User: The site on this target, a response regulator transcription factor from a Deltaproteobacteria bacterium, poses a mixed chemical problem. Greasy helix faces lie beside loops rich in glycine, alanine and serine, with charged residues nearby. A binder must cover the grease without stranding polar groups. The structures and binding outcomes discussed here are all computed, not measured. The binder is a 65-residue minibinder.

Target sequence: MRVLLVDDHTLFRQGLRTLLEKHGAFQVVGEAEDGRSAVKLVEQFHPDIVVMDIAMKGLNGIEATRQVRQRFPRTQVVVLSMHLLESYVRQALESGAAGYLLKSAAGNELIAALESVRNGGSYFSAPVSRMIVEGYLETNRAAKAEKLSILTPREREVLQLIAEGNSYKEIAAALKISPKTVGQHRERLMQKLHCRRTAELVKYALREGLTPAIE
Starting binder sequence: QMSPAERYLFIVFQVLVQEPASAQLSKEGFEKLKEGFEDLKKRNPEFAKILEEIFEEIARRYEEQ

Backbone model:
């Protein structure tokens, strides 16, 4: 099984590589430290599975998962996270992830998760499974999923970067597009989300967990 | 290919069947689940047939609590 590892923490990523290679059933075909590079490497290597860290600078792991799943439907994604957060679990599922693990559990659970996903299944530990059910039943999750799905991949990237406090110039540089194009995406975001001010976009992104809480 | 909402409901059904001791449904929770399944039957009847036995098992367990 061919695996791409995506995590911006070098020592942790090296530990995952060692774990997978020692097991012998998995070949690490590439590594990335950000979501944009991850998407490029999926296109280049066509891995069977991506192990995707959720919290990375630039394109976050949720958005990267969505792009991988849309463009490369034969590549499955298992998401890793430092924390068990309902909004992150919900968004990982809506983006098409086949699994969700805590980084603290990766040493014990990663092999079993990859084997389940290889066999066409999914992998969620009991705490994650409980959050999935409770999240569906307590709010209108279908309506929220459809609202995020009306944004293009680029529009979602722009929304995340706005919420992280980047200027138009910084966003343009990060996405390798013109500041005018950033403004066009922002205007479309405002229309699609029925927002009139940037502060509303930021509040929306934070409430939906598109970016980490302020630390 | 399923919509994001259909996929979410499918996963919810799988979790409830696989982990019955960890999943307890309130009356409101069961009613929401039933509404989601009824909407699926209208929007994607072939996929709803695949899930029908799973839904019936969920409903049976709810009635037994």
């Amino acid at each position: 099984m061919r695996v791409l590892l995506v995590d911006d923490h070098t020592l942790f990523r090296q530990g995952l590589r060692t774990l997978l290679e020692k097991h012998g059933a998995f070949q690490v075909v590439g590594e990335a430290e950000d979501g944009r590079s991850a998407v490029k490497l999926v296109e280049q290597f066509h891995p069977d599975i991506v192990v995707m860290d959720i919290a990375m600078k630039g394109l976050n792991g949720i958005e990267a998962t969505r792009q991988v799943r849309q463009r490369f439907p034969r590549t499955q994604v298992v998401v890793l996270s430092m924390h068990l957060l309902e909004s992150y679990v919900r968004q990982a599922l809506e983006s098409g992830a086949a699994g969700y693990l805590l980084k603290s559990a990766a040493g014990n659970e990663l092999i079993a998760a990859l084997e389940s996903v290889r066999n066409g299944g999914s992998y969620f530990s009991a705490p994650v499974s409980r959050m999935i059910v409770e999240g569906y039943l307590e709010t209108n999750r279908a309506a929220k999923a459809e609202k995020l799905s009306i944004l293009t991949p680029r529009e979602r990237e722009v929304l995340q970067l706005i919420a992280e406090g980047n200027s138009y110039k910084e966003i343009a540089a990060a996405l390798k597009i013109s500041p005018k194009t950033v403004g066009q995406h922002r205007e479309r975001l405002m229309q699609k989300l029925h927002c009139r001010r940037t502060a509303e976009l930021v509040k929306y992104a934070l409430r939906e967990g598109l970016t980490p809480a302020i630390e | 290919q399923m919509s994001p909402a259909e996929r979410y409901l499918f996963i919810v059904f799988q979790v409830l069947v696989q982990e019955p001791a960890s999943a307890q449904l309130s009356k409101e929770g069961f009613e929401k689940l039933k509404e989601g399944f009824e909407d699926l039957k209208k929007r994607n009847p072939e996929f709803a047939k695949i899930l029908e036995e799973i839904f019936e098992e969920i409903a049976r367990r709810y009635e037994e609590q």

The first design puts isoleucine in place of Tyr8, on helix 1, and methionine in place of Leu51, on helix 3. The starting design has no confidently predicted placement, so the old contacts are unknown. Do these substitutions make this binder a better binder?

Model: Yes, the prediction is a better one, and both substitutions carry forward. Ile8 now rests against the target's Leu93 and Tyr136, while Met51 has no lasting contact with the target. A plausible reason is that a greasy side chain suits the nonpolar surface at position 8, though the pair was not separated.

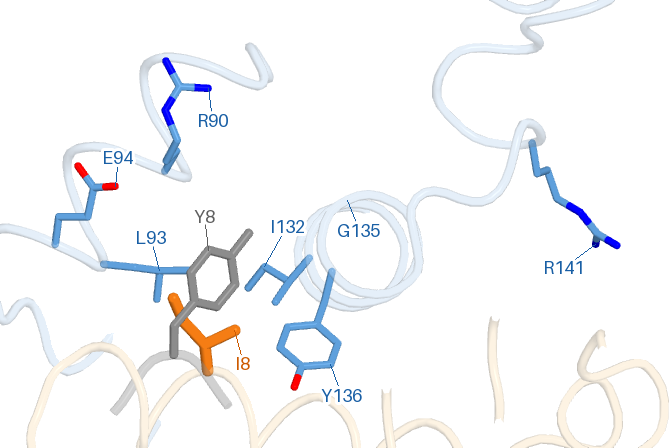
Isoleucine in place of the binder's Tyr8, with the old side chain gray, the new one orange and the target's residues, including Leu93, Ile132 and Tyr136, blue. Here and below, any dashes link polar atoms that lie close in one sampled model; a bond that most other predictions lack is treated as absent in the text.

User: Next, isoleucine replaces Arg7, on helix 1, and phenylalanine replaces Gln24, in the loop after it. Arg7 only grazes the target's Ala97, Ala98 and Ser122; Gln24 has no stable contact. With respect to the target, does this variant bind more tightly than the incumbent?

Model: No; predicted binding is far weaker, and the incumbent stays. The model finds no reliable placement for this variant. The slight contacts of the old residues don't explain so large a loss.

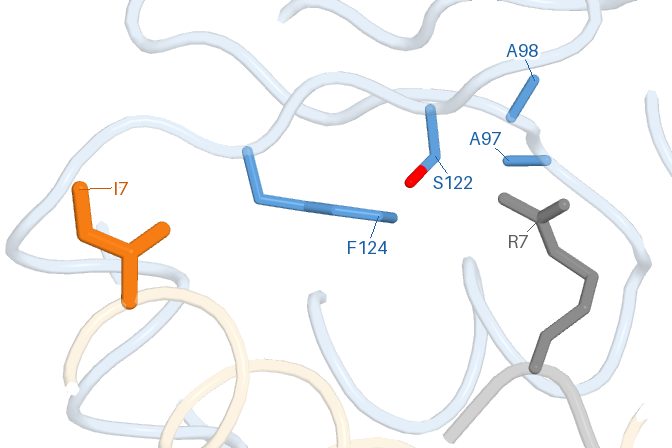
Isoleucine in place of the binder's Arg7, laid onto the earlier design's pose, near the target's Ala97, Ala98, Ser122 and Phe124.

User: What happens to binding if we go with isoleucine in place of Arg7, methionine in place of Ile8 and glutamate in place of Gln24? Ile8 is the one with real packing, on the target's Leu93 and Tyr136.

Model: It gets weaker, by prediction, and the incumbent remains. Confidence in the docked position is lost again, so there are no new contacts to read. Methionine is also greasy, so polarity at position 8 can't be the explanation, and the three changes can't be told apart.

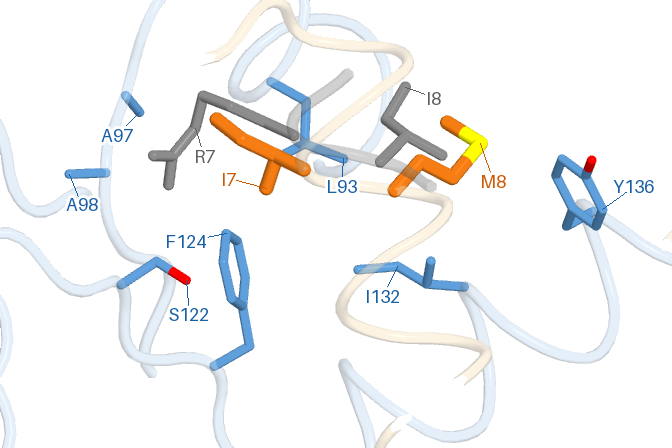
Isoleucine in place of the binder's Arg7 and methionine in place of Ile8, near the target's Leu93, Ala97, Ser122 and Tyr136.

User: Staying on helix 1, consider glutamate in place of Ile8 and tyrosine in place of Leu9. Ile8 covers the target's Leu93 and Tyr136, and Leu9 also lies on Tyr136. Is this a better binder?

Model: No, it is predicted to be a far worse one, and it is dropped. No trustworthy complex is predicted. Glutamate probably brings a negative charge to a greasy patch, but the share owed to Tyr9 is unknown.

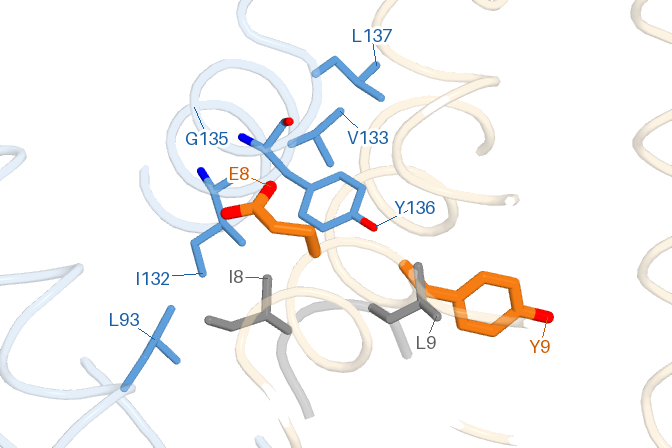
Glutamate in place of the binder's Ile8 and tyrosine in place of Leu9, laid onto the earlier design's pose, near the target's Leu93, Val133 and Tyr136.

User: A gentler change at that position is valine in place of Ile8, paired with glutamine in place of Val12, one helical turn along. Val12 packs against the target's Val133 and Tyr136. Does this design bind more tightly than the incumbent?

Model: No; binding is predicted to be far weaker, so the incumbent holds. The interface can't be placed with confidence. Polar glutamine is likely a poor match for the nonpolar surface Val12 covers, though the smaller Val8 may contribute.

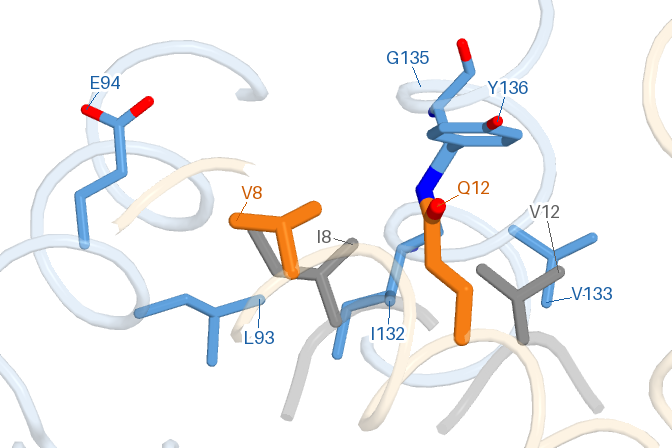
Glutamine in place of the binder's Val12 and valine in place of Ile8, near the target's Leu93, Ile132, Val133 and Tyr136.

User: Then take position 12 alone: alanine in place of Val12, which sits on the target's Val133 and Tyr136. What happens to binding?

Model: Binding gets far weaker in the prediction, and Val12 is kept. The pose becomes uncertain from this substitution alone. Alanine is still nonpolar but smaller, so the likely cost is lost packing.

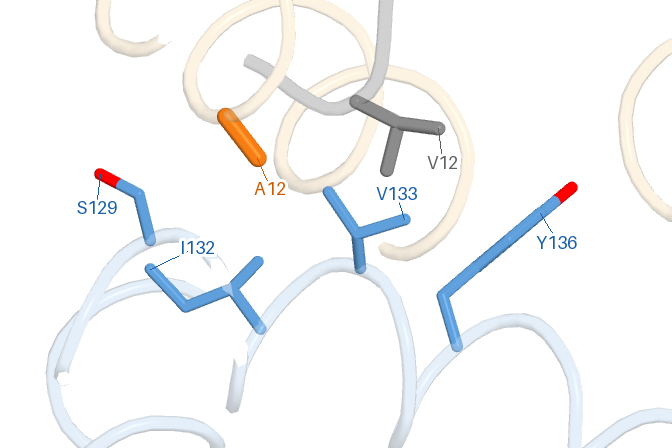
Alanine in place of the binder's Val12, near the target's Ser129, Ile132, Val133 and Tyr136.

User: The next design has alanine in place of Ile11, on helix 1, with arginine in place of Leu33 and leucine in place of Gly36, both on helix 2. Ile11 packs on the target's Phe124 and Ile132, Leu33 on Tyr136 and Leu137, and Gly36 just brushes Tyr136. Does that make a better binder?

Model: No, the model predicts a far worse one, and none of the three is kept. It gives no dependable contacts. Less bulk at 11 and a charge at 33 both plausibly hurt greasy packing, but their effects can't be divided.

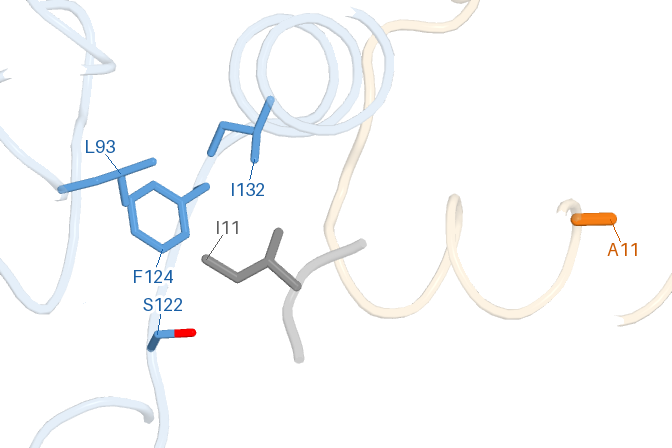
Alanine in place of the binder's Ile11, laid onto the earlier design's pose, near the target's Leu93, Ser122, Phe124 and Ile132.

User: Now isoleucine in place of Val12, with phenylalanine in place of Lys32 on helix 2. Val12 packs on the target's Val133 and Tyr136; Lys32 lies along Tyr136 and Leu137 and forms a salt bridge with Glu138. Does this variant bind more tightly than the incumbent?

Model: No; it is predicted to bind far more weakly, and the incumbent stands. Its placement isn't reliable either. Phenylalanine has no charge to pair with the target's Glu138, a likely cost, though Ile12 may also matter.

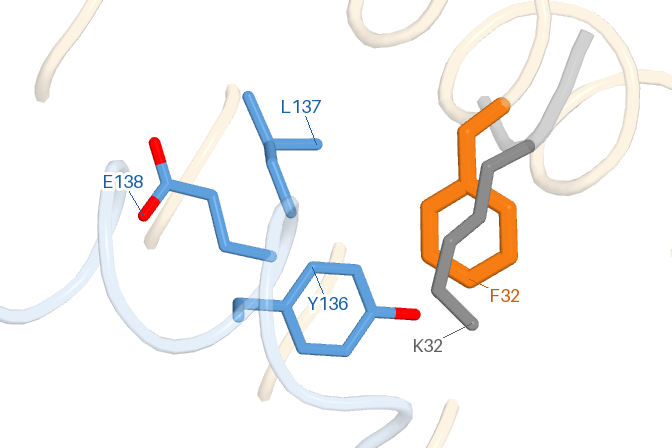
Phenylalanine in place of the binder's Lys32, near the target's Tyr136, Leu137 and Glu138.

User: What happens to binding with tyrosine in place of Arg7, isoleucine in place of Val15 and phenylalanine in place of Ala23? Arg7 skims the target's Ala97, Ala98 and Ser122, Val15 on helix 1 packs on Ser129 and Val133, and Ala23 in the loop has no stable contact.

Model: It improves greatly, by prediction, and all three substitutions join the incumbent. Tyr7 packs on the target's Gly96 and Ala97 and hydrogen-bonds to the backbone of Ala97. Ile15 adds Ile132 to its contacts, and Phe23 covers Arg130 and Val133. Elsewhere, Ile11 gains Leu93 while Val12 loses Val133. More nonpolar surface is probably buried overall, but no single change earns the credit.

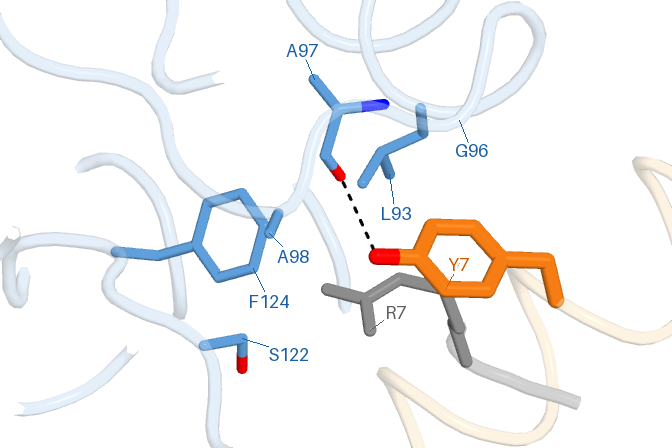
Tyrosine in place of the binder's Arg7, near the target's Leu93, Gly96, Ala97 and Phe124.

User: From there, try valine in place of Leu9 and arginine in place of Glu19, at the start of the loop. Leu9 packs on the target's Tyr136, and Glu19 only lightly meets Ser129. Is this a better binder?

Model: No, it's predicted to be no different, so the incumbent is unchanged. Val9 still packs on Tyr136. Arg19 hydrogen-bonds to the backbone of the target's Phe124 and to Ser129, and lies against Ala126. Those extra contacts bring no predicted gain in this pairing, and the contacts don't say why.

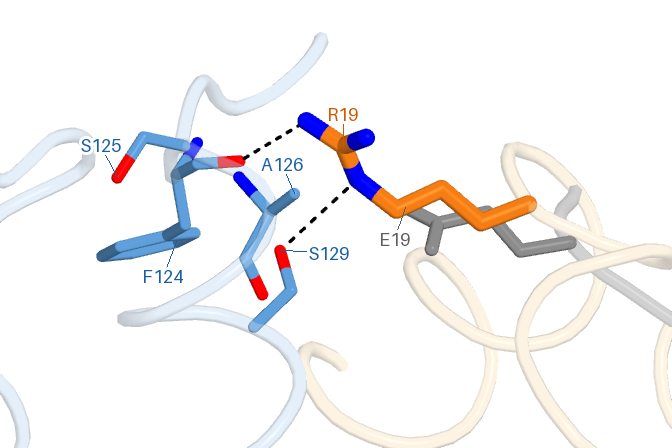
Arginine in place of the binder's Glu19, near the target's Phe124, Ser125, Ala126 and Ser129.

User: A single substitution next: methionine in place of Leu33, which packs on the target's Tyr136 and Leu137. Does it bind more tightly than the incumbent?

Model: No; predicted binding is weaker, and Leu33 stays. Met33 keeps Leu137 but loses Tyr136. Since both side chains are greasy, the lost packing is the likelier reason.

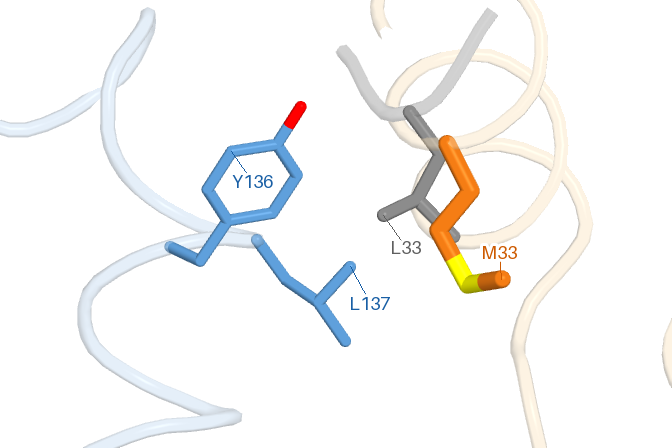
Methionine in place of the binder's Leu33, near the target's Tyr136 and Leu137.

User: And with methionine in place of Tyr7 and asparagine in place of Ile8? Tyr7 packs on the target's Gly96 and Ala97 and hydrogen-bonds to Ala97's backbone; Ile8 packs on Tyr136. What happens to binding?

Model: It becomes far weaker in the prediction, and the incumbent is retained. Met7 has only glancing contact with Leu93 and Gly96, and Asn8 with Leu93, Ile132 and Tyr136. Methionine's side chain can't replace tyrosine's hydrogen bond, and asparagine is polar where the surface is greasy; either could explain the loss.

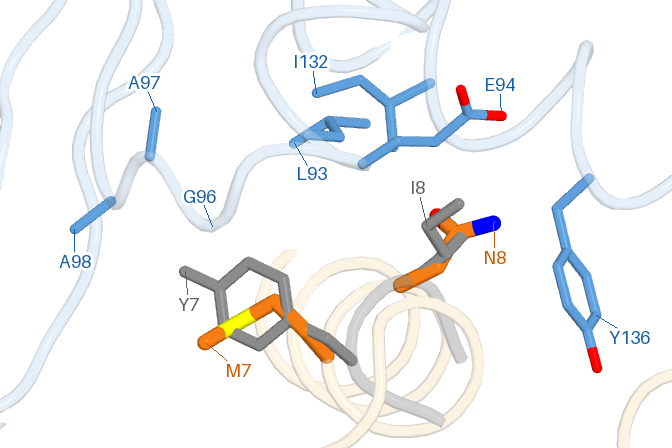
Methionine in place of the binder's Tyr7 and asparagine in place of Ile8, near the target's Leu93, Gly96, Ala97 and Tyr136.

User: Consider glutamate in place of Tyr7, valine in place of Ile11 and arginine in place of Gly36. Tyr7 has the contacts just described, Ile11 packs on the target's Leu93, Phe124 and Ile132, and Gly36 barely reaches Tyr136. Does this make a better binder?

Model: No, a far worse one is predicted, and the incumbent continues. The model can't settle the complex. Glutamate lacks tyrosine's ring for packing on Gly96 and Ala97, a likely part of the loss, but the other two substitutions remain possible causes.

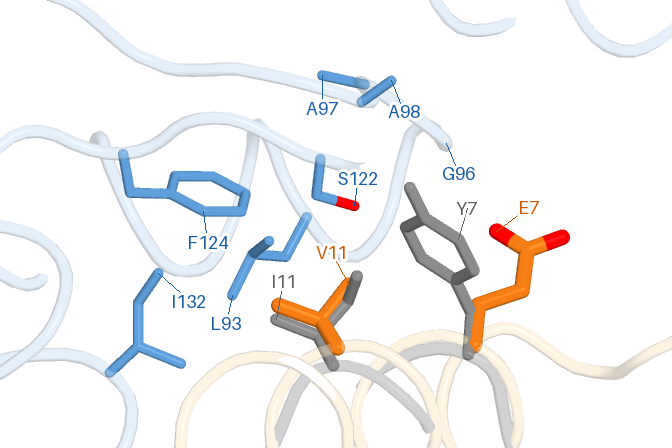
Valine in place of the binder's Ile11 and glutamate in place of Tyr7, near the target's Leu93, Gly96, Ala97 and Phe124.

User: Next, glycine in place of Leu9, which packs on the target's Tyr136, with methionine in place of Leu40, a helix 2 residue without stable target contact. Does this bind more tightly than the incumbent?

Model: No; binding is predicted to be far weaker, and both leucines remain. No confident interface survives. Glycine has no side chain to cover Tyr136, which probably matters, though the change at 40 isn't ruled out.

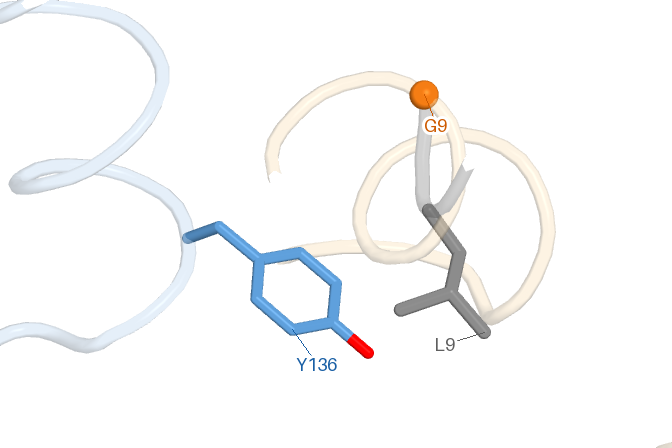
Glycine in place of the binder's Leu9, laid onto the earlier design's pose, near the target's Tyr136.

User: What happens if aspartate alone goes in place of Gly29, on helix 2, where the glycine hardly meets the target's Leu137?

Model: Binding improves, by prediction, and Asp29 joins the incumbent. It packs on the target's Leu137 and Thr139. The likely benefit is that a side chain now fills space where glycine offers none.

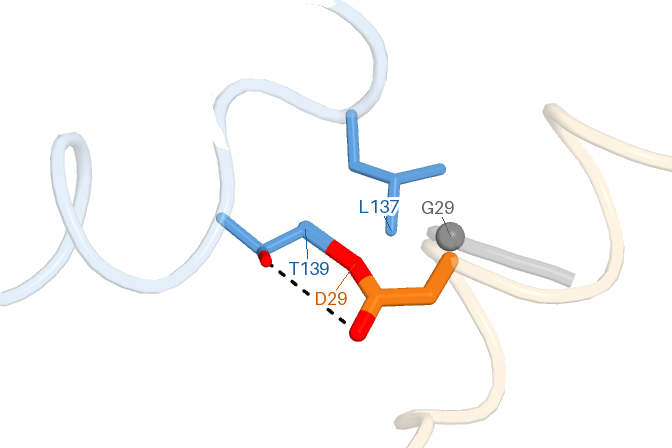
Aspartate in place of the binder's Gly29, near the target's Leu137 and Thr139.

User: Finally, arginine in place of Glu19 returns, now with asparagine in place of Gly36. Glu19 hydrogen-bonds to the target's Ser129 in this incumbent, and Gly36 barely meets Tyr136. Is this a better binder?

Model: Yes, it's predicted to be better, and both substitutions are kept. Arg19 keeps a hydrogen bond to Ser129, adds one to the backbone of Phe124, and packs on Ala126. Asn36 hydrogen-bonds to Tyr136. Elsewhere, Tyr7 gains a hydrogen bond to Gly96's backbone and Ile8 regains Tyr136, while Lys32 loses its packing there. The added polar contacts plausibly help, but the two substitutions aren't separated.

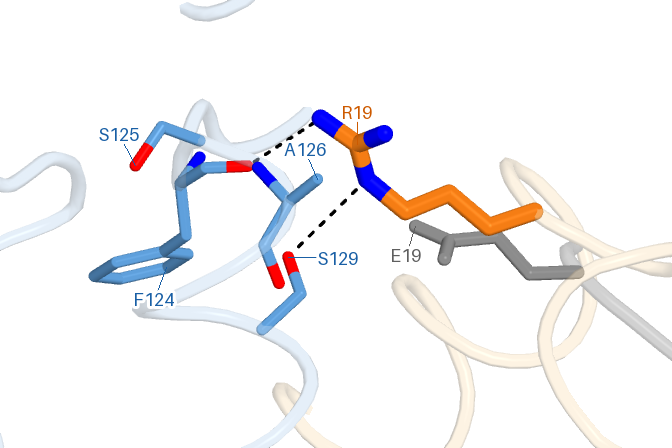
Arginine in place of the binder's Glu19, near the target's Phe124, Ser125, Ala126 and Ser129.

User: Which design ends up best, and what does this target want from a binder?

Model: The last one is the overall best, predicted to be far better than the start, with a confident modelled interface.

Final binder sequence: QMSPAEYILFIVFQILVQRPASFQLSKEDFEKLKENFEDLKKRNPEFAKIMEEIFEEIARRYEEQ

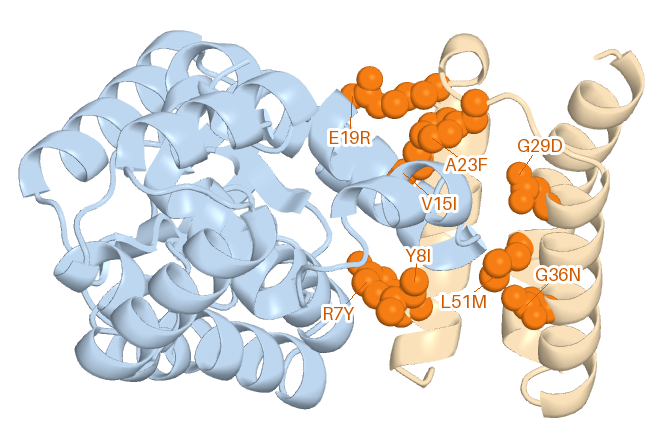
The whole final complex, with the target pale blue, the binder pale orange and the side chains that differ from the start shown as orange spheres.

The predictions favor a greasy helix 1 face: isoleucine at 8, 11 and 15, and valine at 12, against the target's Leu93, Phe124, Ile132, Val133 and Tyr136. Position 12 gives the clearest warning, since trimming it to alanine is damaging by itself. Position 9 seems to accept leucine or valine, while glycine appears only in a far weaker design. At 7, tyrosine suits the Gly96 and Ala97 loop by packing and hydrogen bonding; it arrives alongside Ile15 and Phe23, so its own share is uncertain.

On helix 2, leucine at 33 is favored over methionine, and aspartate at 29 helps alone. Lysine at 32 offers a positive charge near Glu138, though its replacement was tested only in company. Arginine at 19 and asparagine at 36 add polar contacts and are favored together, but arginine paired with Val9 brings no gain. The things to avoid are lost bulk at 12 and, less certainly, polar or charged side chains at 8, 12 and 33, where the target's surface is greasy.